# A minibinder against an insect Ig-like domain

The binder covered a surface formed by two strand segments near the start of the target chain, together with neighboring loops and a loop near the chain's far end. The target was an Ig-like domain-containing protein from Neoptera, and the sequence used may be just one domain of it. All structures and binding effects described here are computational predictions, not measurements.

Target sequence: MLDDDAKYECQVSTGAQGQTGIRSHFAKLTVLVPPDPPKIIQGDYLVTTEDREIELECISYGGKPAAEITWIDGLGNVLSDGIENIVEKLSDGRRFTAKSILKLTPRKVHHNTTFTCQAQNTAERTHRSAKLKLEVSNV

Starting binder, a 65-residue minibinder: NPLPNLPFPDDVEIDRNGELIRLNGEDVEGTMSYNANGNIVLDVTYPSGQELTYTMRRLDEDDDN

Predicted structure:
Amino acid sequence: MLDDDAKYECQVSTGAQGQTGIRSHFAKLTVLVPPDPPKIIQGDYLVTTEDREIELECISYGGKPAAEITWIDGLGNVLSDGIENIVEKLSDGRRFTAKSILKLTPRKVHHNTTFTCQAQNTAERTHRSAKLKLEVSNV
Amino acid sequence: NPLPNLPFPDDVEIDRNGELIRLNGEDVEGTMSYNANGNIVLDVTYPSGQELTYTMRRLDEDDDN
Repeated sequence: MLDDDAKYECQVSTGAQGQTGIRSHFAKLTVLVPPDPPKIIQGDYLVTTEDREIELECISYGGKPAAEITWIDGLGNVLSDGIENIVEKLSDGRRFTAKSILKLTPRKVHHNTTFTCQAQNTAERTHRSAKLKLEVSNV
Repeated sequence: NPLPNLPFPDDVEIDRNGELIRLNGEDVEGTMSYNANGNIVLDVTYPSGQELTYTMRRLDEDDDN
């Protein structure tokens, strides 16, 4: 299969009898790659202490283009604060790893709720998710 | 048999398996195959219902055409 972007000359046909076509200008072909399912480095369960800041890291490996990562807290809020996003190119020079680091301070309301990391790039119509259940002590 | 309104793909986006994702930024349905000459053949269905076949030849840098 195709592994790299390339330039092509494109010809259009209208049907079974119409073998004639019109040569087009250059056509650029781009190969897109969906990322692997994301992973949260801390696993699927974490015991935390109320009011003590933590970090959660989500990794989306191997996308072309790099995946966009979204954090959803256990209350259903899409998070925007405390997030650092990092993109690193893989050794093949074509695909990327996206990383997202979420710093948050656990509260009582987060106890026994599930945080979700969603990752998606334009090679897919849907996202893939990783989940982590948060336990908050000292309530 | 008019051809003047046929769309031309300036940008073709596919996945690694050769499945079509978009043409010119527009989501399409379609298949990719190779013909006997080794050229790519795209059979595309646009959201309008229009069906077109494109034959794509990889360009050589030293081609005098």

The binder's first strand paired with the backbone of target K28, T30 and L32, and its fifth strand with target K7, E9, Q11 and S13. A script chose the mutations, and each round was compared with the parent sequence, the best design up to that point. Mutations and unlabeled residues belong to the binder, and target residues are marked as such.

## The paired strands and their surroundings

Round 1 tested D11S/D15N/R58Y. D11 had grazed target K28, D15 had grazed target V31 and L32, and R58 had rested against target Y8. Predicted binding was essentially unchanged, and the parent sequence stayed. S11 and N15 remained peripheral, while Y58 touched target A6 as well as Y8, so these positions appeared to have some latitude.

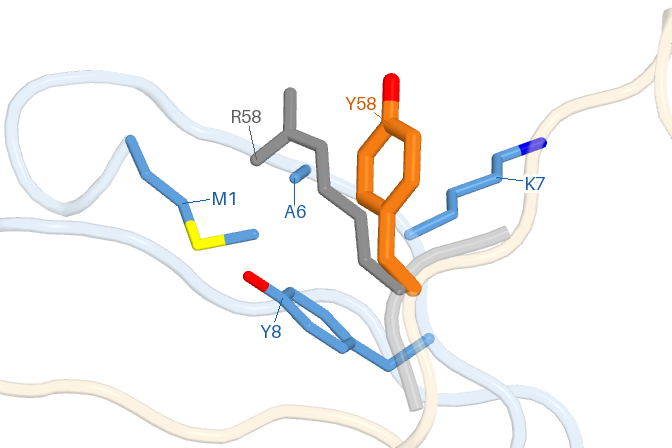
R58Y beside target A6, K7 and Y8, with the old side chain in gray, the new one in orange and target residues in blue. Throughout, dashed lines are the polar contacts of just the one model drawn; the description keeps to bonds found in a majority of the models.

In round 2, R22G/R57G replaced two arginines. R22 had leaned on target T122 and hydrogen-bonded to its backbone, while R57 had formed a salt bridge with target E9, close to the like charge of target R23. The pair was predicted to weaken binding and was dropped. G22 had no lasting target contact, and G57 kept only the backbone bond to target E9. Lost side-chain contacts may have been responsible, or the flexibility that glycine brings to a strand.

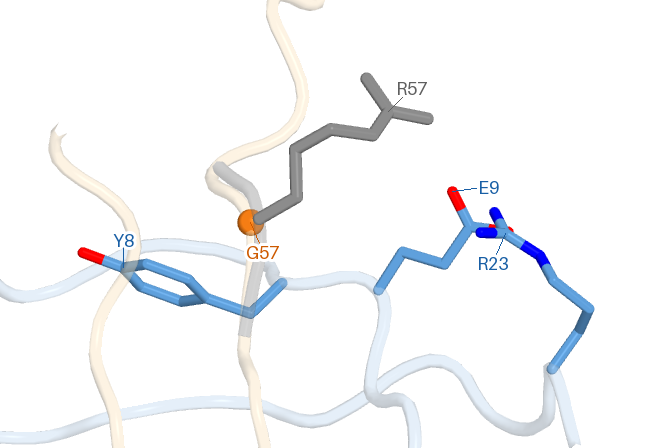
R57G with target Y8, E9 and R23.

Round 3, R22M/M56Y/R57Q, changed the same arginines along with M56, which had nestled against target Y8 and C10. Predicted affinity fell, and the variant was discarded. It could not be placed reliably on the target, so its contacts were unknown. A rigid tyrosine might have crowded the space held by the flexible methionine, but no single mutation could be blamed.

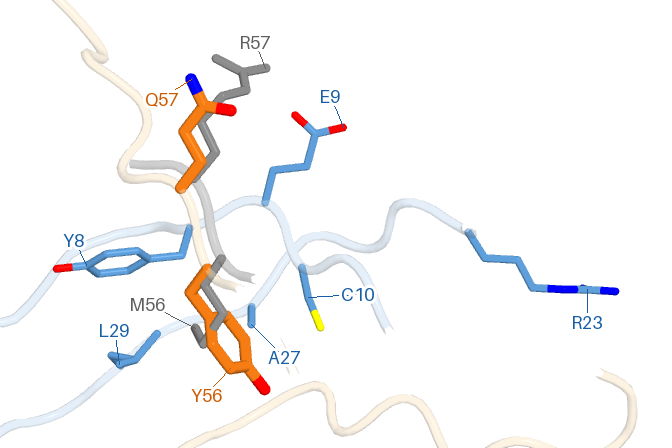
M56Y and R57Q with target Y8, E9, C10, R23, A27 and L29.

R57N alone, in round 4, changed the side chain that had bridged to target E9. It left predicted binding about level and was not kept. N57 preserved the backbone bond but gave up both the salt bridge and the proximity of like charge to target R23. Those effects may have canceled, which suggested that the missing salt bridge alone did not explain round 2.

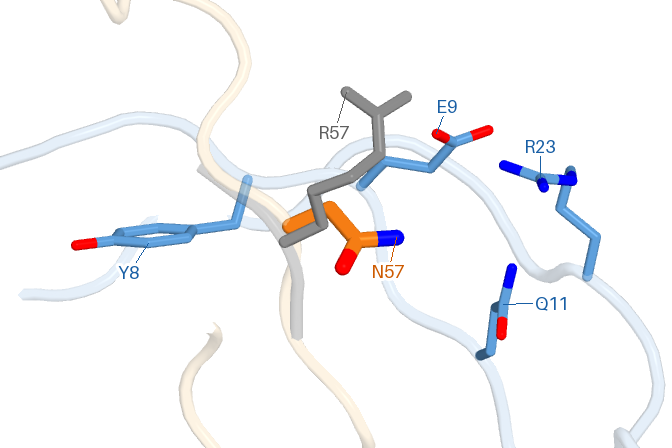
R57N with target Y8, E9, Q11 and R23.

Round 5 made T53S, at a residue that had paired with target S13 through its backbone. Predicted affinity hardly moved, so T53 stayed. Serine kept the same pairing, and the threonine's methyl group apparently added little.

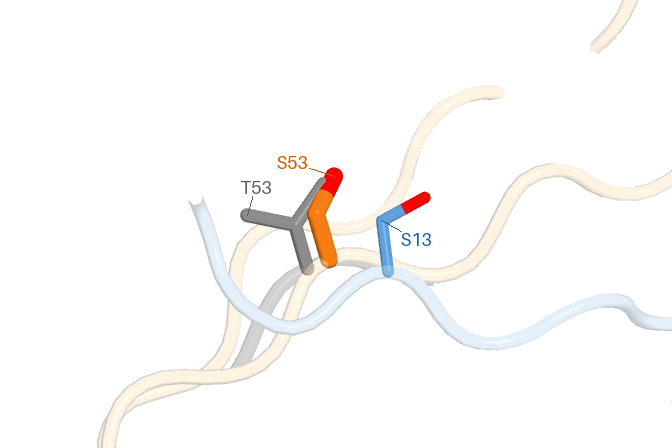
T53S next to target S13.

## The binder's loops and strand edges

Round 6 introduced F8L in the N-terminal loop, where the phenylalanine had lain against target V12, I22 and S24. The mutation was predicted to strengthen binding and entered the parent sequence. L8 left target I22 and settled among target C10, Q11, V12, R23, S24 and H25, while D10 gained a hydrogen bond to target H25. That bond had also appeared in earlier variants without benefit, so a likelier reason was that the loop sat better without the bulky ring.

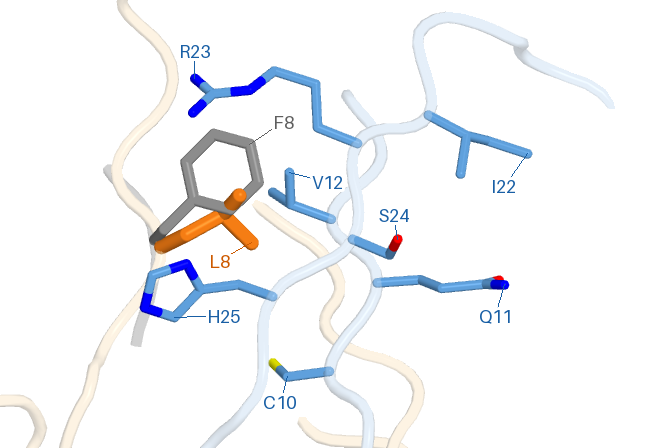
F8L among target C10, Q11, V12, I22, R23, S24 and H25.

L8E followed in round 7, placing a charge where the leucine had touched target C10 to V12 and R23 to H25. Predicted binding was about the same, and leucine was retained. E8 touched only target H25, which also picked up contacts from P9 and Y54. Since glutamate served about as well, the gain in round 6 probably owed more to removing phenylalanine than to leucine's own contacts.

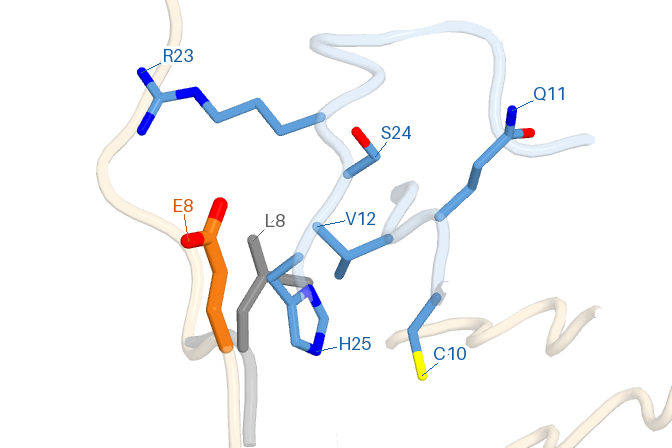
L8E with target C10, Q11, V12, R23, S24 and H25.

Round 8 reversed a charge in the C-terminal tail with E61K, where the glutamate had made no persistent target contact. No real change in affinity was predicted, and the mutation was left behind. K61 also stayed clear of the target, which likely explained the indifference.

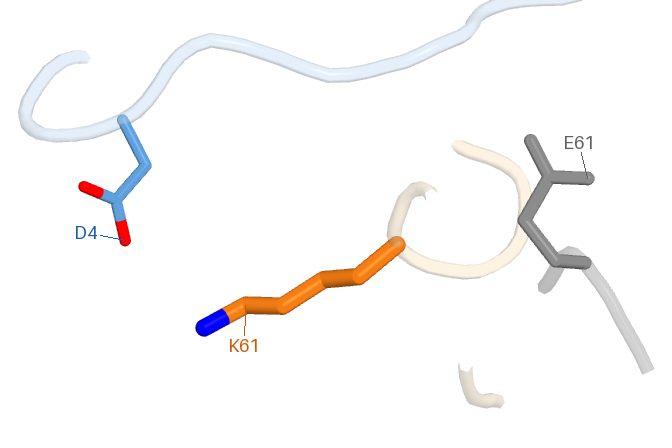
E61K and target D4, with the old binder superimposed on the new pose.

Round 9 combined D15A/G18K/T53I. In the parent sequence, D15 had sat against target L32, G18 had been free of the target, and T53 had paired with target S13. Predicted affinity rose, and all three were carried forward. A15 met target A123, K18 brushed target L2, and I53 added contact with target G15 while keeping its backbone bond. The backbone of E19 also gained a hydrogen bond to target R125. Removing a charge from a nonpolar patch could have helped, as could the strand-favoring isoleucine, but their shares were not separated.

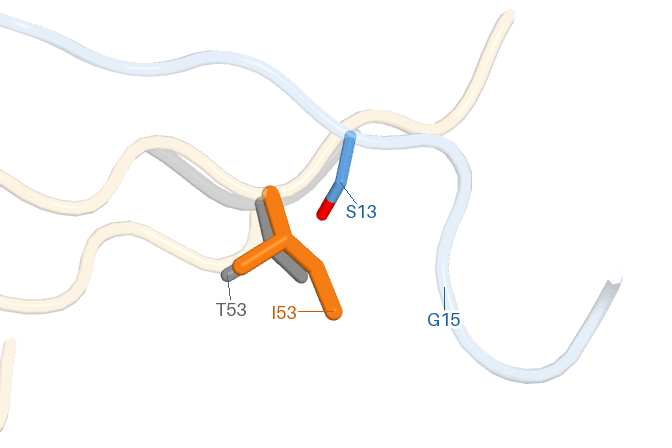
T53I with target S13 and G15.

## The target's 122–125 loop and the nonpolar center

In round 10, D11S/L20Y changed D11, at the fringe of target K28, and L20, which had rested on target E124 and R125. The combination was predicted to destabilize the complex and was rejected. S11 stayed marginal. Y20 touched target A123 and R125 and hydrogen-bonded to the backbone of target T122, but the bond from E19 to target R125 and the contact of M32 with target L2 vanished. As D11S had been part of a neutral set in round 1, the larger ring was the likelier, though unproven, cause.

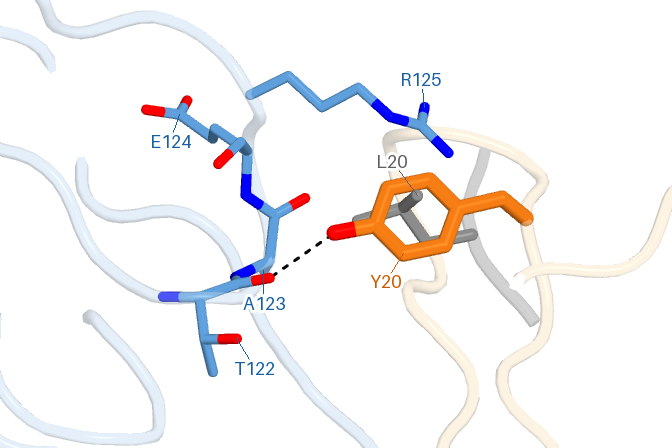
L20Y with target T122, A123, E124 and R125.

Round 11 tested M56R, at the methionine lying against target Y8 and C10. Predicted binding was far weaker, and methionine stayed. R56 kept contact with target Y8 but not C10, and P9, M32 and I53 each lost a contact as well. This largely nonpolar site probably could not accommodate a long, charged side chain, and the disturbance seemed to spread along the interface.

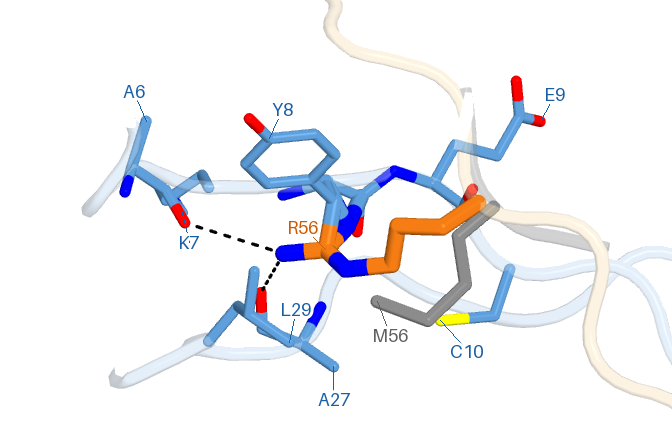
M56R with target A6 to C10, A27 and L29.

Round 12 brought E19R/L20V. The backbone of E19 had bonded to target R125, and L20 had touched target E124 and R125. The pair was predicted to stabilize the complex and joined the parent sequence. R19 kept the backbone bond, V20 lay against target A123 and R125, and Y34 gained a hydrogen bond to the backbone of target M1. Swapping an acid for a base near target E124 may have helped, although no salt bridge appeared there.

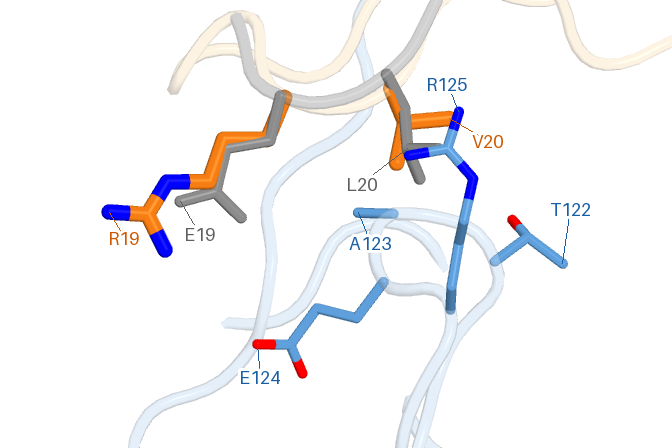
E19R and L20V with target T122, A123, E124 and R125.

E13Q/K18M, in round 13, altered E13, which had leaned on target L32, and K18, which by then had no stable target contact. Predicted affinity held steady, and neither was adopted. Q13 still touched target L32 and M18 reached target L2, suggesting that neither charge was essential.

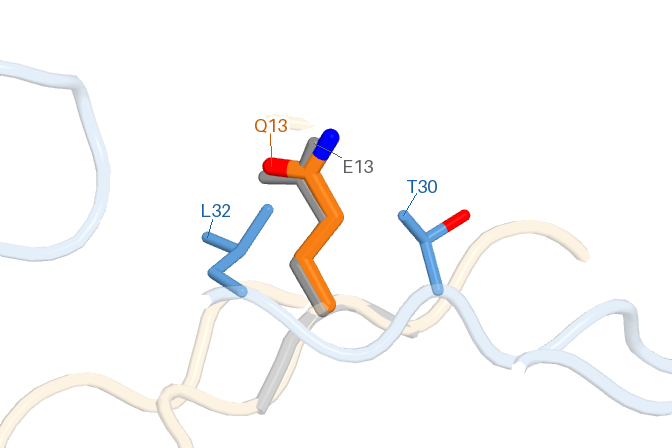
E13Q with target T30 and L32.

Round 14 restored leucine with V20L, where valine had contacted target A123 and R125. Predicted binding was comparable, so valine remained. L20 returned to target E124 and R125. With the two aliphatic residues apparently interchangeable, E19R became the more probable source of the gain in round 12.

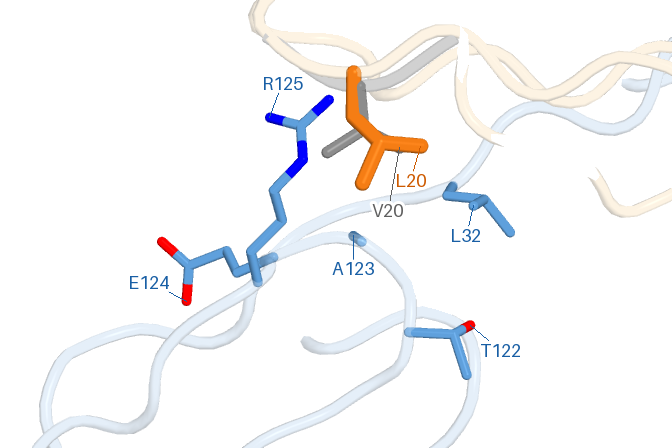
V20L with target L32 and T122 to R125.

Round 15 made I14R. The isoleucine had fitted against target L2 and L29, with its backbone bonded to target T30 and L32. Predicted affinity fell sharply, and the mutation was discarded. No dependable binding pose emerged. Forcing a charge against these leucines would plausibly have been costly and could have disrupted the strand pairing too.

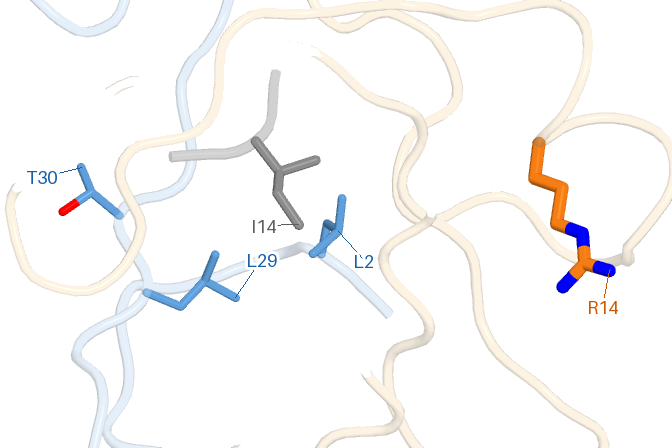
I14R with target L2, L29 and T30, the variant being superimposed on the earlier design's pose.

## The fifth strand and its neighbors

Round 16 tested Y54T/R58K. Y54 had covered target C10 and V12, and R58 had lain along target A6 and Y8. There was little difference in predicted binding, and the parent sequence stood. T54 kept contact with target V12 and hydrogen-bonded to the backbone of target Q11, perhaps offsetting the lost contacts around target C10. K58 touched the same residues as the arginine.

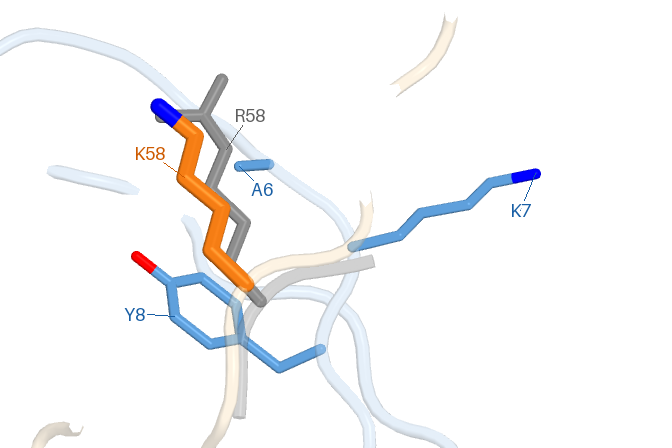
R58K with target A6, K7 and Y8.

In round 17, L3Y/I53K changed L3, which had skimmed target T20 and G21, and I53, which had paired with target S13 and touched target G15. Predicted affinity was again similar, and neither was kept. Y3 made no lasting contact, while K53 retained the backbone bond but lost target G15. Position 53 thus seemed to contribute mainly through its backbone.

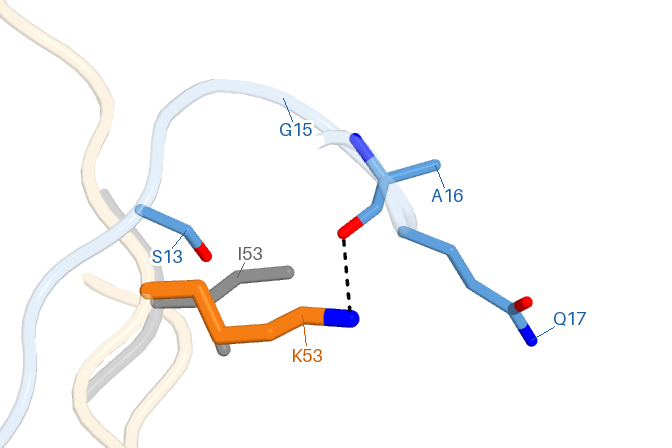
I53K with target S13, G15, A16 and Q17.

Round 18 combined I40W/L52F/R58K. I40 had touched target Y8, L52 target V12 and T14, and R58 target A6 and Y8. The set was predicted to weaken binding greatly and was rejected. All three kept their partners, and K58 added a hydrogen bond to the backbone of target D3. However, I14 lost target L2, and L8 lost target C10 and Q11. R58K had been tolerated in round 16, so crowding by one or both aromatic rings was the more plausible explanation.

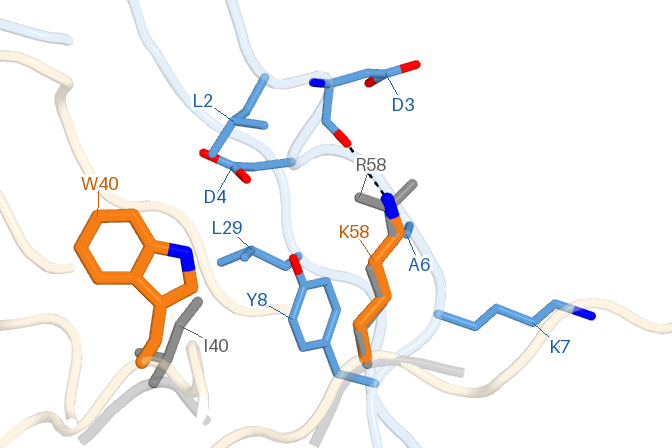
I40W and R58K with target L2, D3, D4, A6, K7, Y8 and L29.

Round 19 tested L6P/D11E. L6 had rested on target V12 and T14, and D11 had only brushed target K28. Predicted binding was weaker, and both were dropped. P6 lost target T14 but gained a backbone hydrogen bond to target R23, while E11 stayed peripheral. D10 also lost its bond to target H25, and I14 its contact with target L2. Proline may have reshaped the loop, though it was not tested alone.

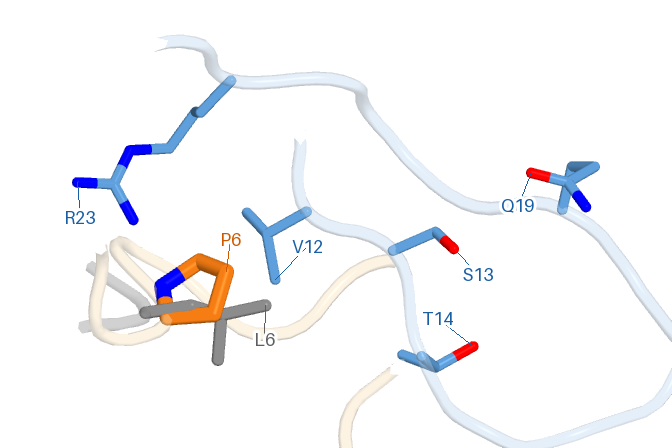
L6P with target V12, S13, T14, Q19 and R23.

## The complex as a whole

The best design came from round 12 and carried F8L/D15A/G18K/E19R/L20V/T53I. Its predicted binding was far stronger than that of the starting binder, and its interface was modeled with confidence.

Final sequence: NPLPNLPLPDDVEIARNKRVIRLNGEDVEGTMSYNANGNIVLDVTYPSGQELIYTMRRLDEDDDN

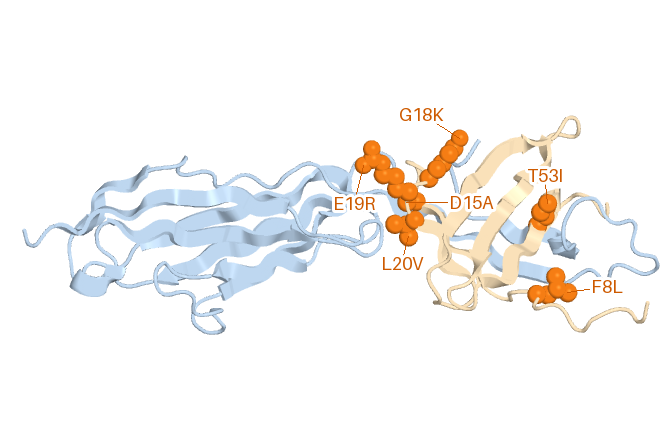
The final complex, with the target in pale blue, the binder in pale orange and the side chains that differ from the start as orange spheres.

The predictions favored a binder that paired with both target strands, using positions 10 to 16 along target K28 to L32 and positions 53 to 59 along target K7 to S13. The clearest side-chain needs were nonpolar: isoleucine at 14 against target L2 and L29, and methionine at 56 against target Y8 and C10. Arginine at either position was strongly disfavored.

Around these anchors, the predictions favored leucine or glutamate over phenylalanine at 8. Near the target's 122–125 loop, they favored arginine at 19 with valine or leucine at 20. Alanine at 15 and lysine at 18 were supported only as part of a group, and R22 was worth keeping because both variants that replaced it fared worse. Positions 53, 57, 58 and 61 accepted other side chains. On the evidence of combined mutations, the changes to avoid were large aromatics at 20, 40, 52 and 56, glycines at 22 and 57, and proline at 6.